User: The target is a DUF721 domain-containing protein, or possibly one domain of it: MKNIREILSSRRVFGGIKIENLMILDCVWKKEMKDFSSYCDVHSIEGRILFVKVASSVIRNEMYIKKDEIIKRINKHFNYNFIKDIKFI

The starting binder is a nanobody: QVQLQESGGGLVQAGGSLRLSCAASERLSSLLFVGWFRQGPGKEREFAAAIYISLGIPYYADSVKGRFTISRDNDKNTVYLQMNSLKPDDTAVYYCAAVRPGDYYDLSNGNYWTYWGQGTQVTVSS

In silico complex, binder last:
Amino acid sequence: MKNIREILSSRRVFGGIKIENLMILDCVWKKEMKDFSSYCDVHSIEGRILFVKVASSVIRNEMYIKKDEIIKRINKHFNYNFIKDIKFI
Amino acid sequence: QVQLQESGGGLVQAGGSLRLSCAASERLSSLLFVGWFRQGPGKEREFAAAIYISLGIPYYADSVKGRFTISRDNDKNTVYLQMNSLKPDDTAVYYCAAVRPGDYYDLSNGNYWTYWGQGTQVTVSS
Repeated sequence: MKNIREILSSRRVFGGIKIENLMILDCVWKKEMKDFSSYCDVHSIEGRILFVKVASSVIRNEMYIKKDEIIKRINKHFNYNFIKDIKFI
Repeated sequence: QVQLQESGGGLVQAGGSLRLSCAASERLSSLLFVGWFRQGPGKEREFAAAIYISLGIPYYADSVKGRFTISRDNDKNTVYLQMNSLKPDDTAVYYCAAVRPGDYYDLSNGNYWTYWGQGTQVTVSS
């Protein structure tokens, strides 16, 4: 039988990101980015940097201009600064 | 309940490439992660790569990072493992595996993965 410490440690996702935080990010991304969803996808997360693949140069430039706003909207759902930066690729 | 079918294995020379496919019997969106484990001759099964299906976020073991790329095609219910710069040490049976939402996991540990394919052999000759 796993104690609570073992249960919590078994929830880890590769790269140090907890599954719970990944599932929260999933919901938040879909909510906050639905207007852009056909033009961009999360590519990866490394540390606290979210890498986003954007198919349209017009949309990429718009998202770059709004980057700090996007980061703030995402982090609001975590009660701390979960994402430090976004890189558009 | 979920059936996983691997394909694309075979014999390849060192430095070569192969692409493995894992076809799922239901929509990928019903799965949390799909991944690949491998077991070389006389070795324990080890984690190679996984993808968080909903966002397409990939994860790799250190031994394959930079050489292998995991991806998914939701329309085809298929996950791919592109293997480049293959080495003889990559010789193994490659297993596709999957988990559903709601489970607690250390995803590098295969014992926490619920569904498994039958495996496909990859042999890298020198």

Where does it sit?

Expert: Structures and binding effects here are all computed, not measured. Numbering is sequential along each chain. The site spans the target's Phe14 loop, a helix bearing Leu22, Met23, Asp26 and Lys30, and a strand from Val42 to Ile45. The nanobody's CDR2 supplies most contacts. Each step is compared with the template, the best design so far.

User: What do Ser54Pro in CDR2 and Tyr105Leu in CDR3 do?

Expert: They are predicted to impair binding. Ser54 hydrogen-bonds to the target's Asp26 and Lys30, which proline's side chain cannot do, while Tyr105 only grazes the target. The variant has no reliable pose, so its contacts are unknown.

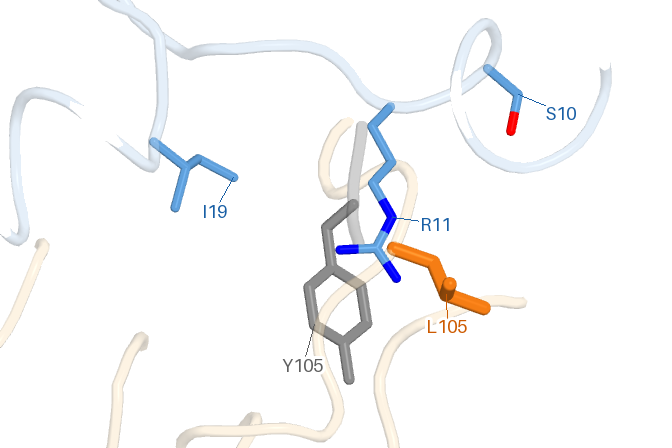
Tyr105Leu near the target's Ser10, Arg11 and Ile19, with old side chains gray, new ones orange and target residues blue. In every panel, a dashed line is a polar contact in that particular model; the description keeps to bonds found in a majority of the models.

User: And Phe33Tyr in CDR1, with Ser54Lys and Tyr105Asp?

Expert: A large predicted loss, with placement uncertain. Phe33 only brushes the target's Leu22. Lysine at 54 might be repelled by the target's Lys30, but no substitution is isolated.

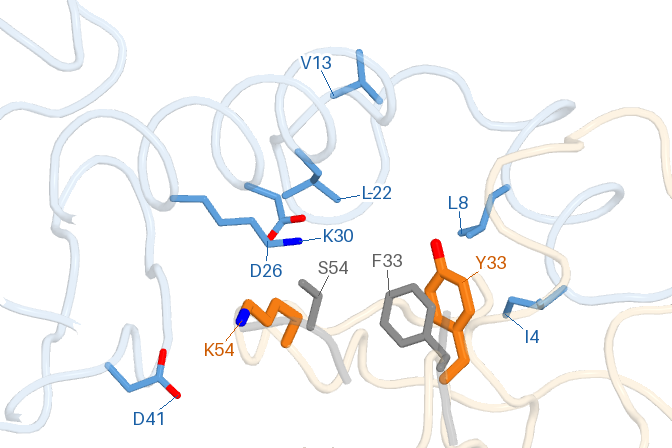
Phe33Tyr and Ser54Lys near the target's Leu22, Asp26 and Lys30.

User: Leu55Ser in CDR2, with Tyr105Gly?

Expert: Computed binding drops sharply. Leu55 rests against the target's Asp26, and both replacements remove bulk, though no dependable pose shows the consequences.

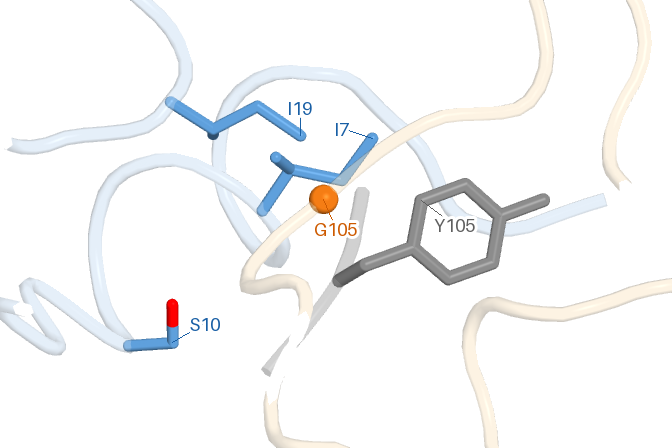
Tyr105Gly near the target's Ile7, Ser10 and Ile19.

User: Ser54Lys with Leu107Tyr in CDR3?

Expert: The pair comes out behind in the prediction. It replaces the hydrogen-bonding serine and a leucine that lies against the target's Phe14. The new contacts are unresolved.

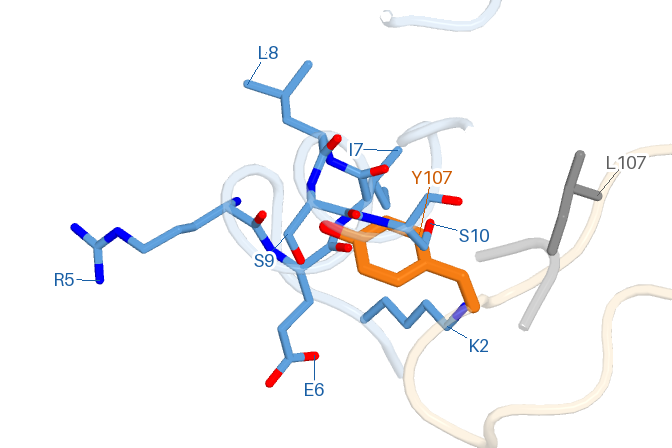
Leu107Tyr laid onto the earlier pose, near the target's Lys2 and Arg5 through Ser10.

User: Tyr52Trp in CDR2, with Tyr105Gln?

Expert: These are expected to hurt. Tyr52 contacts the target's Leu22 and hydrogen-bonds to its Asp26. Tryptophan may be too bulky there, but the pose is uncertain.

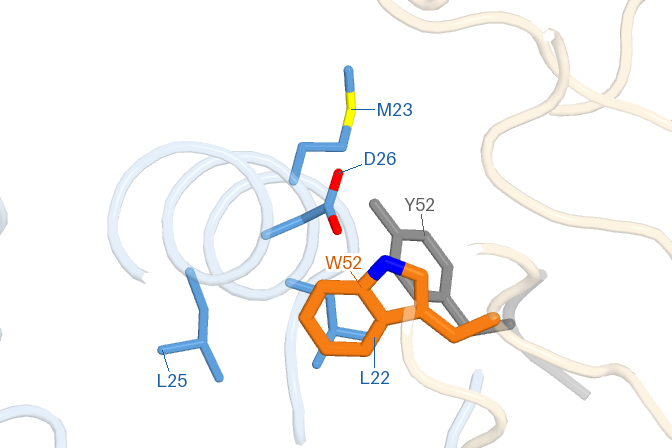
Tyr52Trp near the target's Leu22, Met23, Leu25 and Asp26.

User: Gly102Arg in CDR3?

Expert: It is predicted to improve binding and enters the template. Neither residue touches the target steadily, but the binder's Phe33 gains contact with the target's Ile19. The effect may be indirect, perhaps through loop shape.

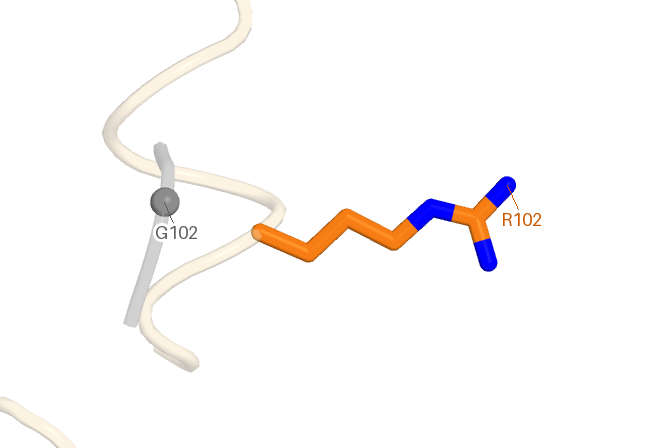
Gly102Arg, with no target residue close enough to draw.

User: Ala50His and Leu55Phe in CDR2, with Tyr112Ser in CDR3?

Expert: Computed binding goes down. In a different pose, position 50 trades the target's Phe14 for Ile7, and Phe55 spreads across the helix and strand. Position 112 stays without steady contact. Broader contact at one position does not ensure a better design.

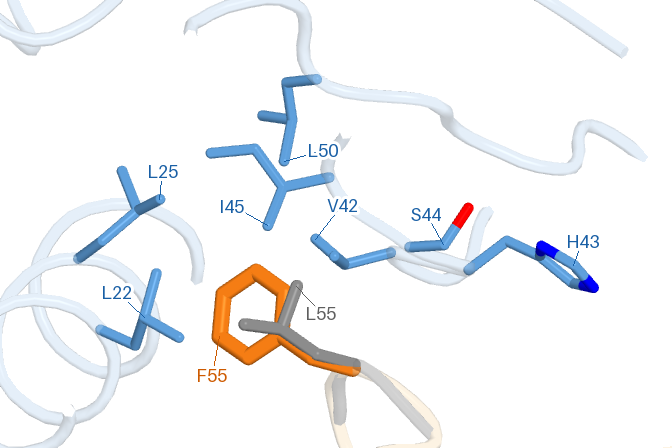
Leu55Phe near the target's Leu22, Leu25 and Ile45, with the old binder laid onto the new pose.

User: Leu55Gly, Leu107Phe and Ser108Pro?

Expert: A predicted loss. Position 55 leaves the target's Asp26 and the nanobody docks differently. Its CDR3 residues 107 and 108, previously with little contact, now meet the target's Asn21, Phe82 and neighbors, apparently a poorer arrangement.

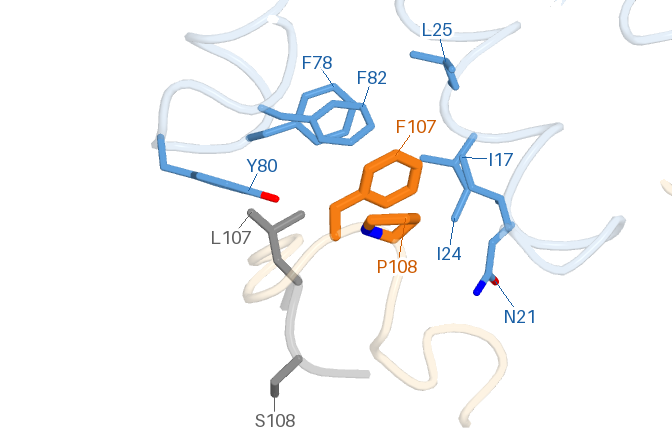
Leu107Phe and Ser108Pro near the target's Asn21, Phe78 and Phe82, with the old binder laid onto the new pose.

User: Tyr52His with Tyr112Phe?

Expert: They are predicted to impair binding. The pose changes: position 52 gives up the target's Phe14 and Asp26 for Cys27, while Phe112 finds its Glu20 and Ile24. Histidine may be too polar for the original spot.

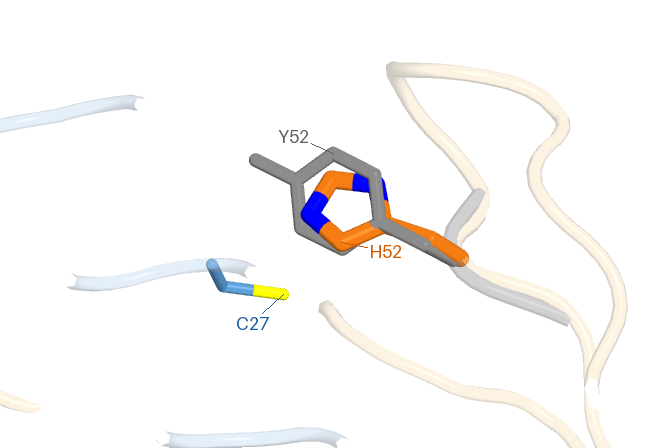
Tyr52His near the target's Cys27, with the old binder laid onto the new pose.

User: Ile53Trp in CDR2, with Leu107Ile?

Expert: A predicted gain, and both join the template. Position 53 has no steady contact before or after. As the pose shifts, position 107 goes from grazing the target's Arg12 to resting on its Phe14, a good hydrophobic match. The binder's Ile57 also reaches Phe14, its Leu32 meets Ile19, and its Pro101 backbone hydrogen-bonds to Arg12. Neither substitution can be credited alone.

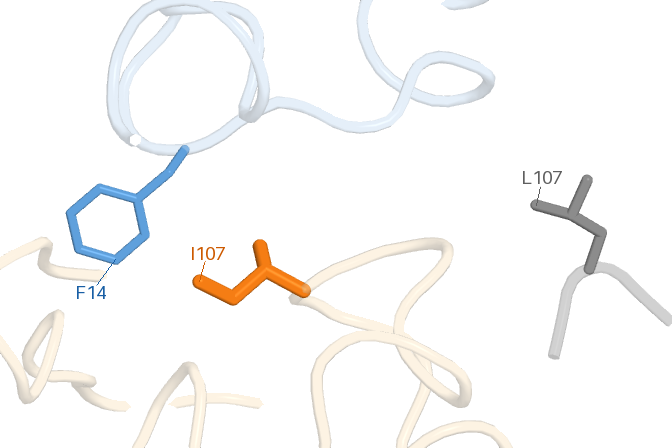
Leu107Ile near the target's Phe14, with the old binder laid onto the new pose.

User: Leu55His with Tyr105Asn?

Expert: These are expected to hurt badly. Leucine's contact with the target's Asp26 may depend on a shape histidine lacks, but no trustworthy pose confirms that.

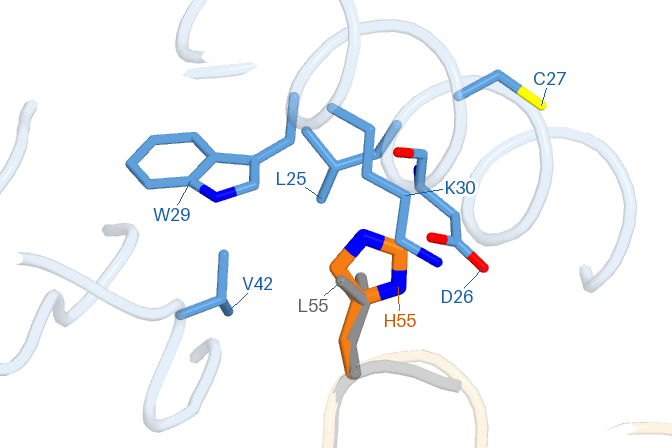
Leu55His laid onto the earlier pose, near the target's Leu25, Asp26 and Trp29.

User: Pro58Val in CDR2?

Expert: Computed binding goes down. Proline only skims the target's Phe14 and His43, whereas valine contacts His43 and forms a backbone hydrogen bond with it. The binder's Phe33 and Leu55 gain contacts, while its Leu32 loses the target's Ile19. The contacts don't explain the result; proline's rigidity may matter.

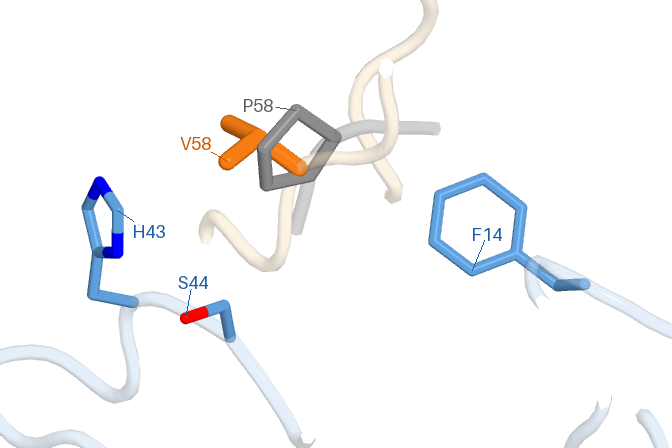
Pro58Val near the target's Phe14, His43 and Ser44.

User: Ala50Ile, Ser54His and Ile57Leu, all in CDR2?

Expert: They come out far behind in the prediction. The pose shifts, and Ile50 makes only glancing contact. His54 touches the target's Asp26 without serine's hydrogen bonds, and position 57 swaps the strand for Leu22. CDR3 also loses hydrogen bonds to the target's Arg12.

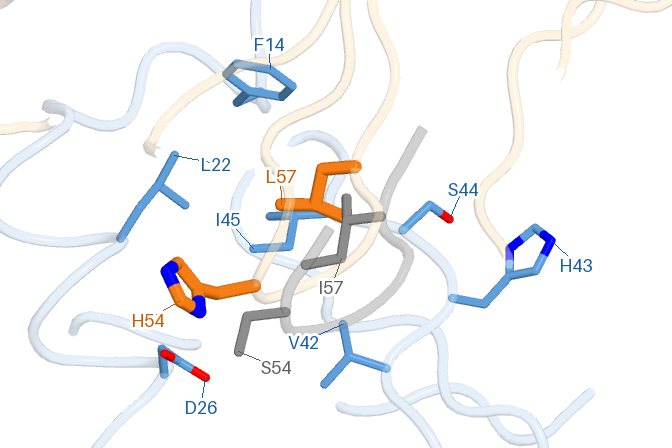
Ile57Leu and Ser54His near the target's Phe14, Leu22, Asp26 and Val42.

User: Tyr105Pro alone?

Expert: Computed binding is essentially unchanged, so the template stays. Tyrosine skims the target's Ser10 to Arg12, while proline settles against its Ile19. The binder's Leu32 loses Ile19, and its Tyr104 loses a hydrogen bond to the target's Val13. The tyrosine at 105 seems dispensable, hinting that the partner substitutions drove earlier losses.

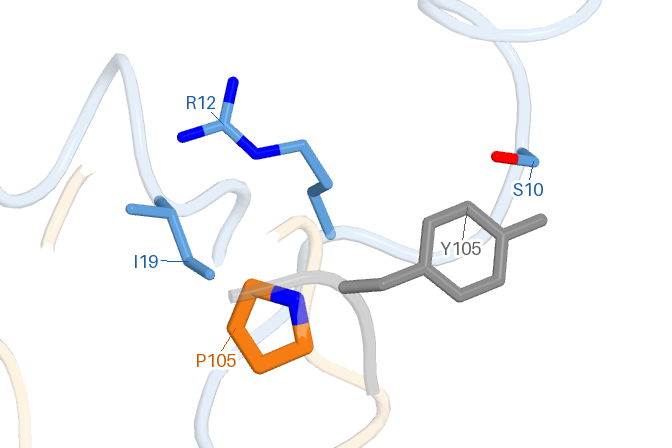
Tyr105Pro near the target's Ser10, Arg12 and Ile19.

User: Gly56His and Ile57Phe in CDR2, with Tyr105Thr?

Expert: A large predicted loss. His56 gains the target's Asp41, Phe57 trades its Val42 for Ile17 and Leu22, and Thr105 stays peripheral. The added bulk may strain CDR2, though the contacts give no clear cause.

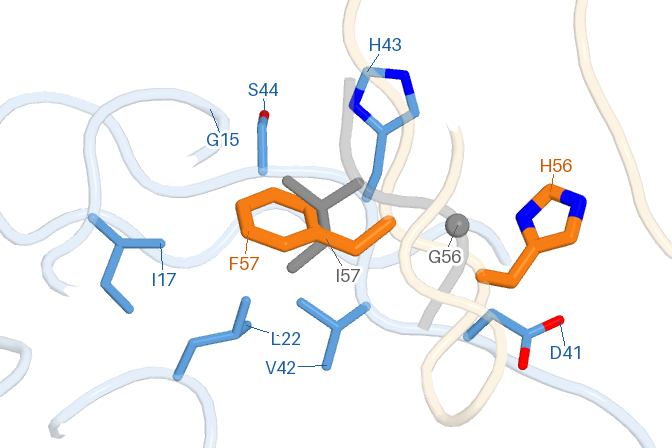
Ile57Phe and Gly56His near the target's Ile17, Leu22, Asp41 and Val42.

User: Ser54Thr with Ile57Trp?

Expert: Computed binding falls steeply, and the pose is unreliable. Threonine keeps a hydroxyl, so the likelier cause may be tryptophan crowding isoleucine's spot by the target's Phe14, Val42 and Ser44.

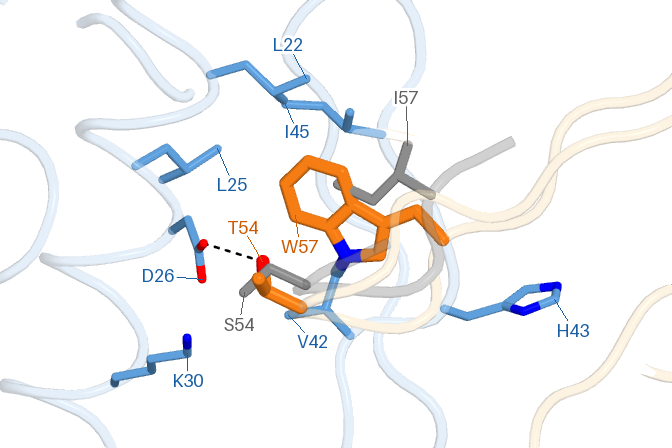
Ile57Trp and Ser54Thr near the target's Asp26, Lys30, Val42 and Ile45.

User: Tyr52Phe and Tyr59Phe in CDR2, with Ile107Asn?

Expert: These are expected to help, and all enter the template. The pose shifts. Phe52 loses the target's Phe14 and the hydrogen bond to Asp26, but still touches Leu22 and Asp26 and adds Met23. Phe59 keeps the target's Phe14 and Gly15 and adds Leu22. Asn107 exchanges Phe14 for a backbone hydrogen bond to Arg12, and the binder's Tyr104 bonds to the target's Glu20. Rings without hydroxyls plausibly suit this hydrophobic patch, though no substitution is isolated.

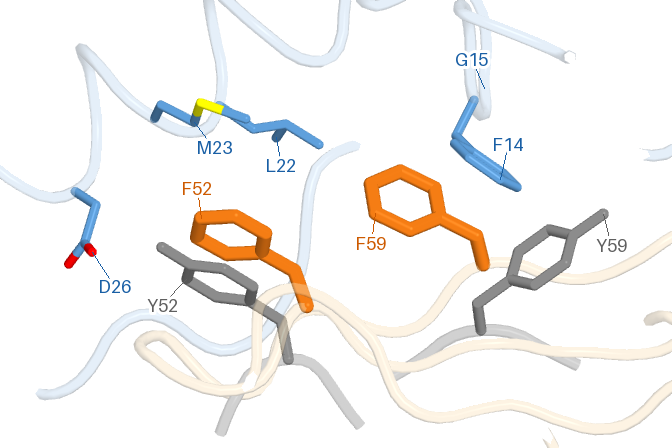
Tyr52Phe and Tyr59Phe near the target's Phe14, Leu22, Met23 and Asp26.

User: Ile57Thr with Pro58Arg?

Expert: They are predicted to impair binding greatly. The smaller, polar Thr57 loses the target's Val42. Arg58 moves from the target's Ser44 to His43, making the backbone hydrogen bond that accompanied a predicted loss with valine too.

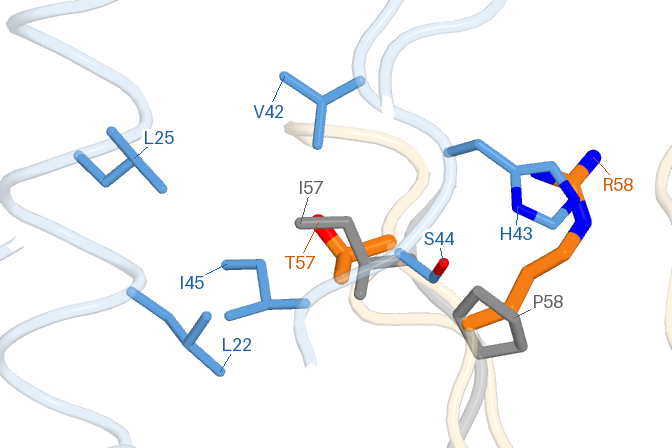
Ile57Thr and Pro58Arg near the target's Val42 through Ile45.

User: Trp113Asp in CDR3?

Expert: It comes out far behind in the prediction. Tryptophan lies against the target's Ser9, whereas aspartate makes no steady contact and the nanobody docks differently. The large ring may brace CDR3 as well as touch the target.

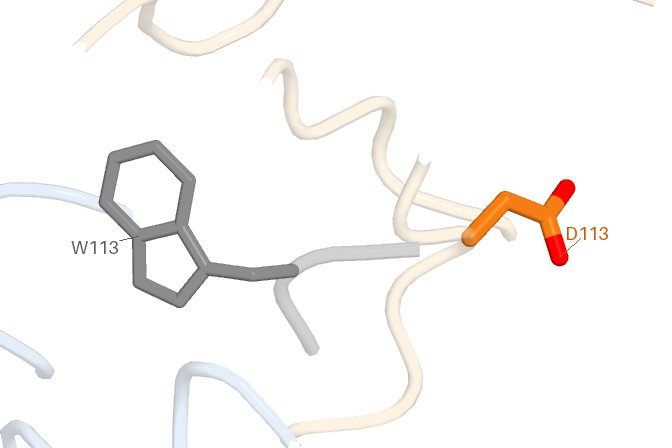
Trp113Asp, with the old binder laid onto the new pose and no target residue close enough to draw.

User: Which design is best overall?

Expert: The one carrying Tyr52Phe, Ile53Trp, Tyr59Phe, Gly102Arg and Leu107Asn. It is predicted to bind far better than the start, with a confidently modelled interface: QVQLQESGGGLVQAGGSLRLSCAASERLSSLLFVGWFRQGPGKEREFAAAIFWSLGIPFYADSVKGRFTISRDNDKNTVYLQMNSLKPDDTAVYYCAAVRPRDYYDNSNGNYWTYWGQGTQVTVSS

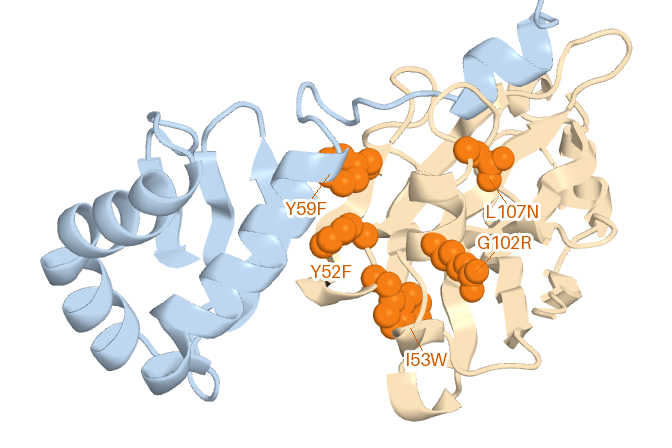
The final complex, target pale blue and binder pale orange, with side chains that differ from the start as orange spheres.

User: What does this target want from a binder?

Expert: The predictions favor hydrophobic cover for the target's Phe14, Ile19, Leu22 and Met23, supplied by the binder's Leu32 and phenylalanines at 33, 47, 52 and 59. They favor a small hydrogen-bonding serine at 54 facing the target's Asp26 and Lys30, leucine at 55 against the helix, and isoleucine at 57 and proline at 58 along the strand.

In CDR3, they favor Arg102, Trp113, aromatic Tyr104 and Tyr112 around the target's Arg12 and Ile19, and backbone hydrogen bonds to Arg12 from 107, 108 and 110. Position 105 tolerates proline.

They disfavor replacing Pro58 or stripping the ring from 113. Changes at 54, 55 and 57 also look best avoided, although that evidence comes only from combined substitutions.